The target is TIGR03067 domain-containing protein, from Bacteria candidate phyla.

Target sequence: MARNSMVTAVLAVVLAGCAHASAGSAGVQPEPSASIAESSLAGHWQGTAWETGAHLIQGAAPIDVRLADDGTWRGTIGKASAAGTARMRKGRLVLTGTARTPDGRHDPVSYVLGGDSTRRWGEVVATFSGRPTHAEISLQKTSS

Starting binder sequence: SLLDSLSPEEQIALNSLVDMAVHKVTGKPAPPIDPAGIFELLDEFEASGGKVPKAMVRRARRIAEKGRAAQ

Computed backbone of the complex, before any changes:
Amino acid sequence: MARNSMVTAVLAVVLAGCAHASAGSAGVQPEPSASIAESSLAGHWQGTAWETGAHLIQGAAPIDVRLADDGTWRGTIGKASAAGTARMRKGRLVLTGTARTPDGRHDPVSYVLGGDSTRRWGEVVATFSGRPTHAEISLQKTSS
Amino acid sequence: SLLDSLSPEEQIALNSLVDMAVHKVTGKPAPPIDPAGIFELLDEFEASGGKVPKAMVRRARRIAEKGRAAQ
């Protein structure tokens, strides 16, 4: 069962060579944060991660984060302090980063959330206390 | 309303749990939640034939009952 899996790392060459887009442009690439600002997503986001794994104790972890126009976010997930970066991909809000638990463990954050500018939802594989589990995320923007 | 008697954290938890539960039953985002109808909605979740985990309904109901009792 051998496959020729040639993983071509085709990094999309993002050329800022759109001459028709900018007359006399200085060629500044938009930061990922411009995508957050344009989507009106910056603000205070609060909600819950519900652990849904059958072999784990089901429960809710509060999520309380602030997302900035520049695409950085910080706050808490459960008892962990968390921070990272955000971007929009195909209408989904992608939060990546790290959560530091009170006992010093670093858990990865990788959330992909559909929705709109005020409510976001997704099913993710989340890490709780160093263990991957399935979680459902529901967030609401509670202030700008 | 019963939401006004809950802490901000409890209001957020209840709203989030209800939003998740509505999504499980209907496949759609929850409309804004009317506090006056919350217990009727929780009864619907419980009758969902297992679409909404019983633990999730119990957690949401306990929060809502706390809010009602504190009014």

Everything said here about structure and binding comes from computation, not from measurement.

The Leu17→Ile variant's binding to the target is predicted to underperform the template, which at this point is the starting binder. Leu17 sits in the binder's first helix and packs on the target's Trp50. The model gives no reliable placement for the variant, so what Ile17 does there is unknown. Both side chains are greasy and equal in size, so the difference may lie in shape: isoleucine branches closer to the backbone. The template stays as it was.

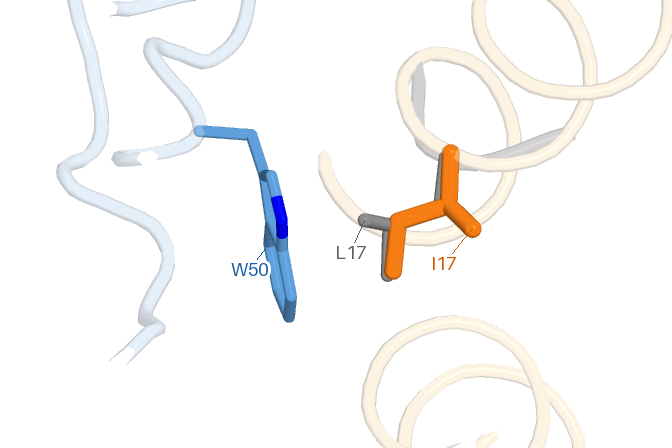
Leu17→Ile beside the target's Trp50, with the old side chain in gray, the new one in orange and the target residue in blue; the variant is laid onto the earlier design's pose. Here and below, any dashes link polar atoms that lie close in one sampled model; the description keeps to bonds found in a majority of the models.

The grip of the Ser16→Gln variant on the target is predicted to loosen. Ser16, also in helix 1, hydrogen-bonds to the target's Thr48 in the template. Glutamine can form hydrogen bonds too, but it is much longer, and a likely problem is that the added bulk doesn't suit a spot filled by a small residue. No dependable pose shows where it goes. Ser16 remains.

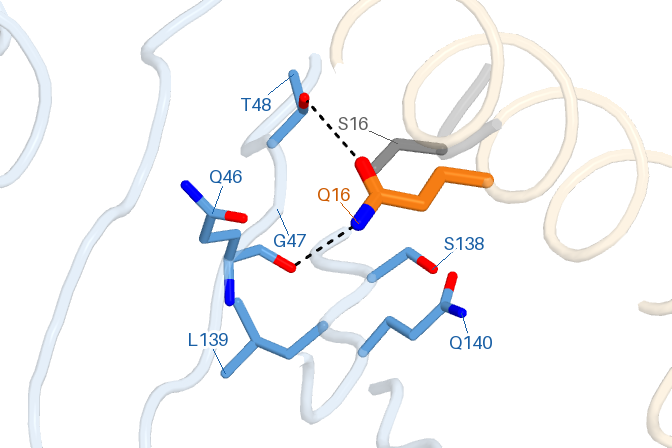
Ser16→Gln near the target's Gln46, Gly47, Thr48 and Ser138.

Leu17→Glu is predicted to render the binder less sticky toward the target. This is the helix 1 position that packs on the target's Trp50. Glutamate swaps a greasy side chain for a negatively charged one, which probably pays a cost for sitting against a large aromatic surface. The modelled pose is too uncertain to show the new contacts, and the template keeps Leu17.

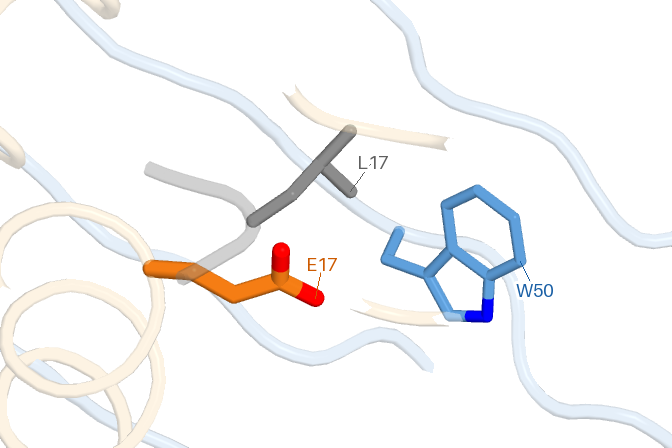
Leu17→Glu beside the target's Trp50, with the variant laid onto the earlier design's pose.

Once Met20→Asn is introduced, the binder is predicted to become a weaker binder. Met20 lies one helical turn from Ser16 and packs on four target residues: Thr48, Trp50, Glu136 and Ser138. Asparagine is shorter and polar, so it likely can't supply the same greasy cover. Its own contacts can't be read with any confidence. Met20 stays in the template.

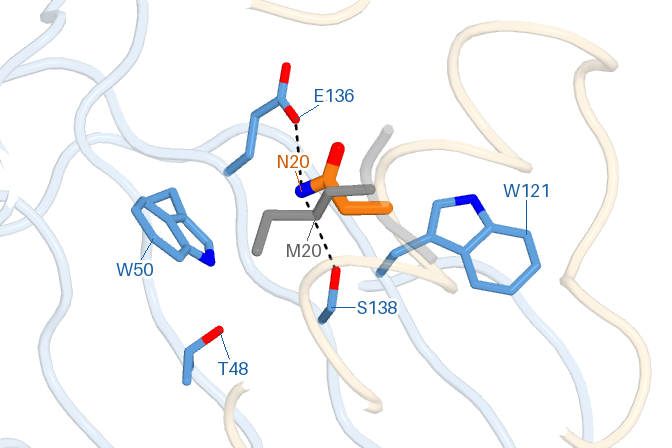
Met20→Asn among the target's Thr48, Trp50, Glu136 and Ser138.

The Pro32→Ser variant's binding to the target is predicted to underperform the template. Pro32 belongs to the loop after helix 1 and only grazes the target's Arg119, so little direct contact is at stake. Proline is rigid and serine is not, so a looser loop is one possible cause, though the model offers no trustworthy pose to check it against. Pro32 is kept.

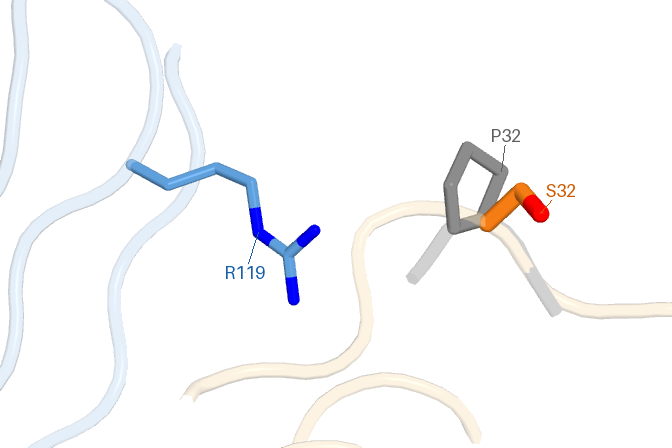
Pro32→Ser near the target's Arg119, with the variant laid onto the earlier design's pose.

The grip of the Pro53→Glu variant on the target is predicted to tighten. Pro53, in the loop before helix 3, makes no lasting contact with the target. Glu53 hydrogen-bonds to the target's Trp50 and packs on its Thr52. Elsewhere, the binder's Asp19 gains a hydrogen bond and packing with the target's Trp121, and Pro29 packs on Arg119, while Met20 gives up its contact with Thr48. The likely gain is a polar side chain that can bond where proline's cannot. Glu53 enters the template.

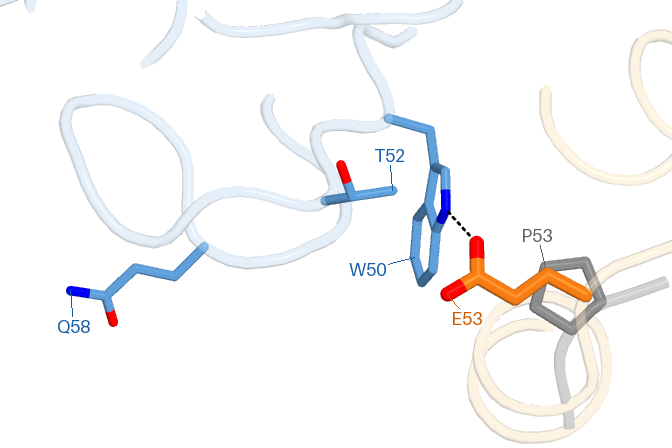
Pro53→Glu near the target's Trp50, Thr52 and Gln58.

Met20→Asn, now tried on the template carrying Glu53, is predicted to render the binder far less sticky toward the target. In this template Met20 packs on the target's Trp50, Glu136 and Ser138. Again no reliable pose emerges for Asn20. The inference from the earlier round still fits: a short polar side chain is a poor stand-in for a long greasy one. The template doesn't change.

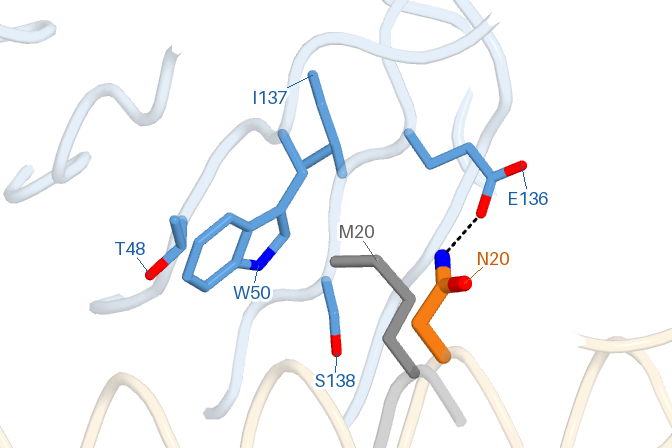
Met20→Asn on the Glu53 template, near the target's Trp50, Glu136 and Ser138.

Once Leu17→Met is introduced, the binder is predicted to become a weaker binder. Methionine is greasy, like the leucine that packs on the target's Trp50, so loss of polarity match can't be the reason. Methionine is longer and more flexible, and the site may simply favor leucine's compact shape. The variant's placement is too unsure to confirm this, and Leu17 remains.

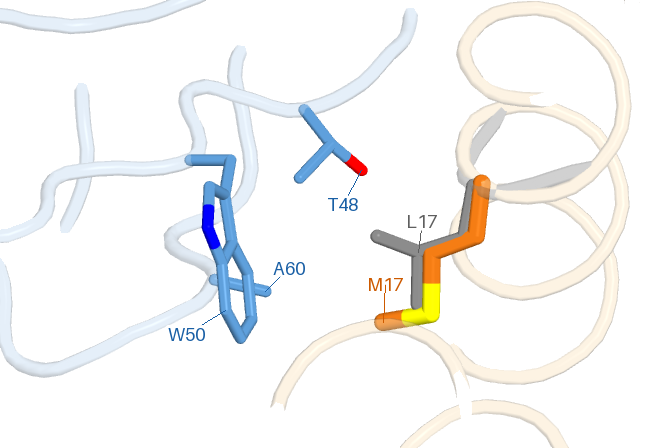
Leu17→Met near the target's Thr48, Trp50 and Ala60, with the variant laid onto the earlier design's pose.

The Ile12→Arg variant's binding to the target is predicted to fall far short of the template's. Ile12, near the start of helix 1, packs on the target's Gln46 and Gly47. Arginine is long and positively charged, and it probably fits badly where a compact greasy side chain was nestled. The model doesn't settle on a pose that would show its contacts. Ile12 is retained.

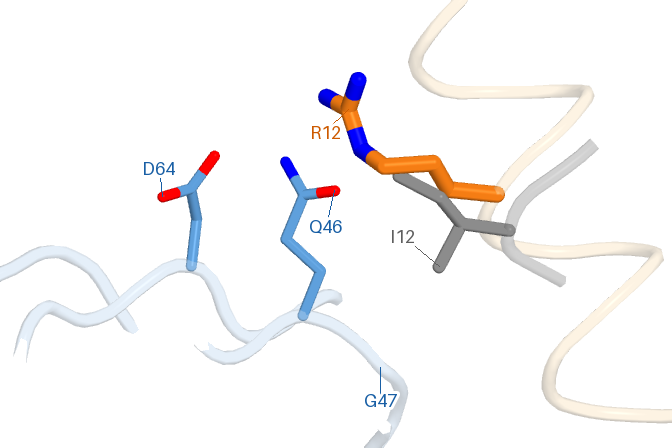
Ile12→Arg near the target's Gln46, Gly47 and Asp64.

The grip of the His23→Arg variant on the target is predicted to tighten greatly. Position 23 is in helix 1, and both histidine and arginine pack on the target's Trp121. Arginine reliably carries a positive charge, which can sit favorably against an aromatic ring; histidine is often neutral. Met20 regains its packing on Thr48, while Asp19 loses its contacts with Trp121 and Pro29 leaves Arg119. The template now carries Glu53 and Arg23.

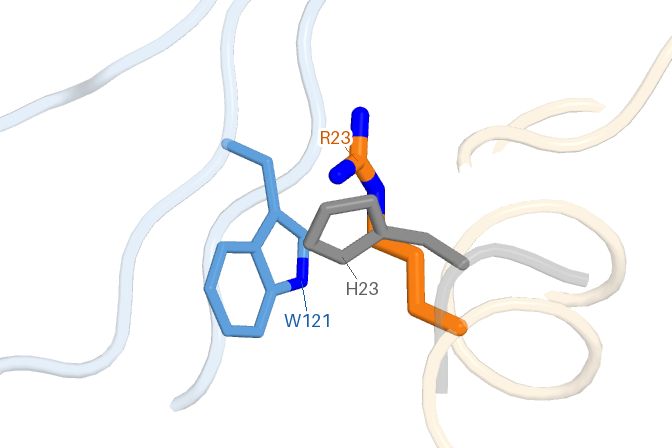
His23→Arg beside the target's Trp121.

Glu53→Gln is predicted to render the binder less sticky toward the target. The hydrogen bond to the target's Trp50 is present with either side chain, so that bond alone doesn't explain the result. What the edit removes is the negative charge, which may matter here, but the whole pose also shifts and the contacts leave the cause open. Glu53 stays.

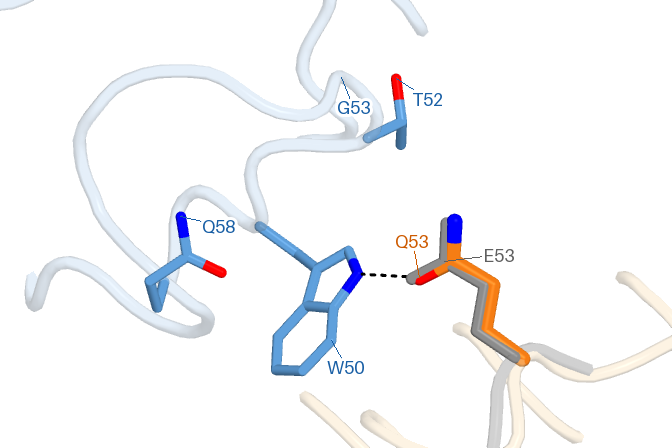
Glu53→Gln near the target's Trp50, Thr52 and Gln58.

Once Ala13→Glu is introduced, the binder is predicted to become a tighter binder. Ala13, in helix 1, just brushes the target's Thr48; Glu13 touches Thr48 and Ala60 only lightly. The pose shifts, and other binder residues gain contacts: Ser16 packs on Thr48 and Arg59 on Ala60. The benefit may come through that shift more than through Glu13 itself, though this is uncertain. The template now carries Glu53, Arg23 and Glu13.

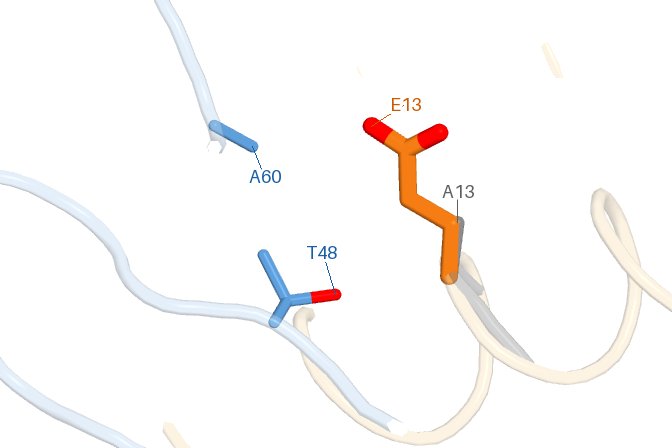
Ala13→Glu near the target's Thr48 and Ala60, with the old binder laid onto the new pose.

The Phe45→Ala variant's binding to the target is predicted to fall far short of the template's. Phe45 is in helix 2 and has no lasting contact with the target, and neither does Ala45. Yet the pose shifts: Glu53 loses its hydrogen bond to Trp50, Ala55 its packing on Trp50 and Arg59 its packing on Ala60, while Lys24 packs on Glu136 and Val52 on Thr52. Phe45 probably supports the binder's own fold, which a small alanine would do less well. It stays.

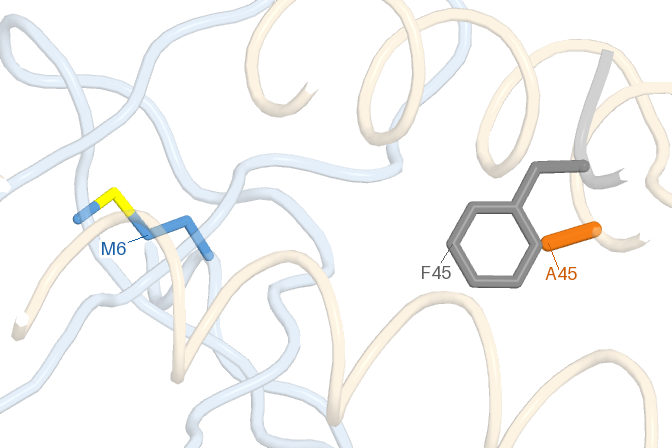
Phe45→Ala in helix 2, with the target's Met6 drawn nearby.

The grip of the Ile12→Ser variant on the target is predicted to loosen greatly. Ile12 now packs on the target's Gln46, Gly47 and Gln140. Ser12 instead hydrogen-bonds to the backbone of Gly47, while Ser16 packs on Gly47 and Ala55 on Gln58. These gains don't appear to make up for the lost greasy surface, since serine is both small and polar. Ile12 is kept.

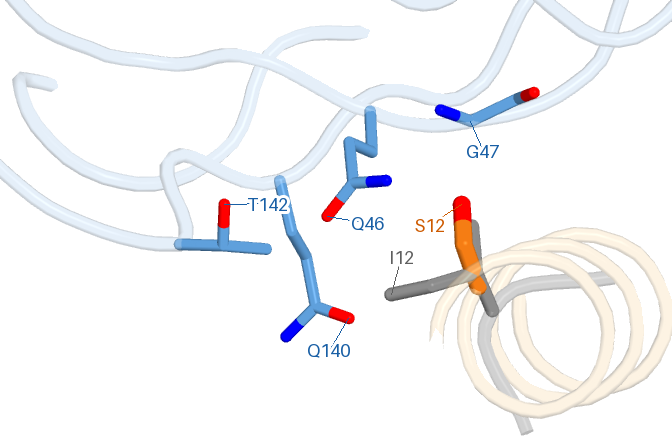
Ile12→Ser near the target's Gln46, Gly47 and Gln140.

Arg23→Gln is predicted to render the binder far less sticky toward the target. Gln23 still packs on the target's Trp121 and even adds a hydrogen bond to it. What it lacks is arginine's positive charge, so that charge is the likelier source of the advantage at this position. The template keeps Arg23.

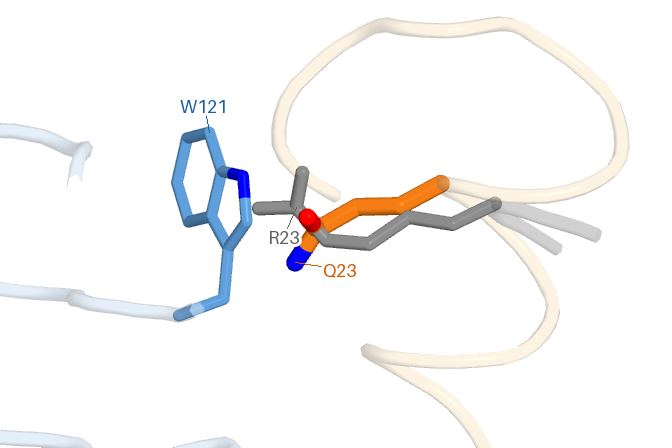
Arg23→Gln beside the target's Trp121.

Once Thr26→Gly is introduced, the binder is predicted to become a weaker binder. Thr26, toward the end of helix 1, only skims the target's Ala12, and Gly26 has no lasting contact. Ser16 gains a hydrogen bond to Thr48, so the contacts don't account for the decline. Glycine tends to loosen helices, which may be part of it. Thr26 remains.

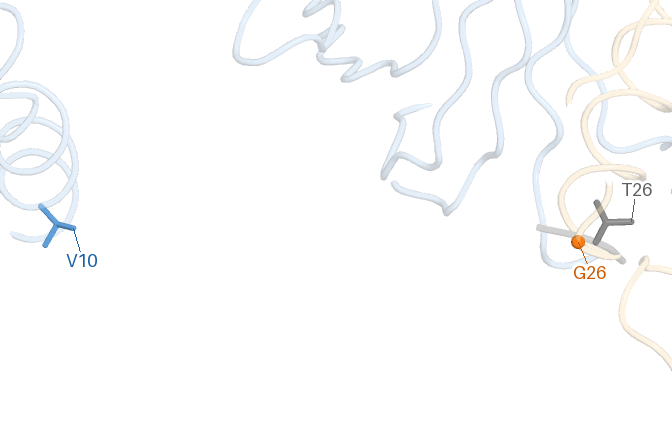
Thr26→Gly near the target's Val10.

The Met20→His variant's binding to the target is predicted to fall far short of the template's. Met20 packs here on the target's Thr48, Trp50, Glu136 and Ser138. Histidine has some bulk, but it is more polar and stiffer than methionine, which probably suits this greasy contact less well. No dependable pose shows where His20 would settle. Met20 stays.

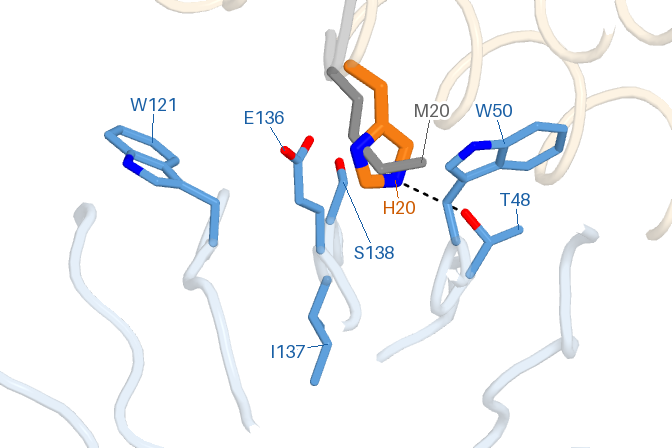
Met20→His among the target's Thr48, Trp50, Glu136 and Ser138.

The best design overall carries Pro53→Glu, His23→Arg and Ala13→Glu, and is predicted to bind far better than the starting binder.

Best binder sequence: SLLDSLSPEEQIELNSLVDMAVRKVTGKPAPPIDPAGIFELLDEFEASGGKVEKAMVRRARRIAEKGRAAQ

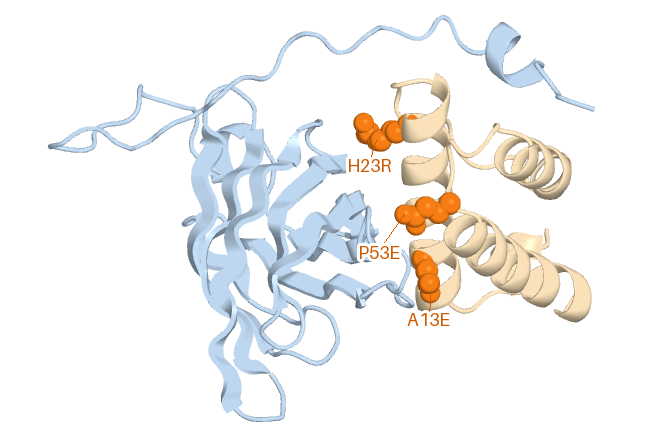
The whole complex, with the target in pale blue, the binder in pale orange and the side chains that differ from the start as orange spheres.

Taken together, the predictions favor a binder whose first helix lays a greasy stripe along the target. Ile12 covers Gln46, Gly47 and Gln140, Leu17 covers Trp50, and Met20 spans Thr48, Trp50, Glu136 and Ser138. Position 12 disfavors both charged arginine and small, polar serine. Position 17 disfavors glutamate, but also isoleucine and methionine, so greasiness alone isn't enough and leucine's shape seems to matter. Position 20 wants a long, flexible, greasy side chain, not asparagine or histidine. Position 16 favors small serine over glutamine.

Position 23 favors a positive charge against the target's Trp121: arginine is preferred to both histidine and glutamine, even though glutamine adds a hydrogen bond. Position 53 favors glutamate over proline and glutamine, which hints at a role for its negative charge beyond the bond to Trp50. Glutamate at position 13 is also favored, for reasons its faint contacts leave unclear.

Charge pairs frame the modelled site: the binder's Asp19 with the target's Arg119, Lys24 with Glu136, and Glu40 with Arg3. No round tests these, but keeping them is sensible. Finally, avoid trimming residues just because they miss the target. Phe45, Thr26 and Pro32 touch it little or not at all, yet the predictions disfavor replacing them with alanine, glycine and serine, respectively.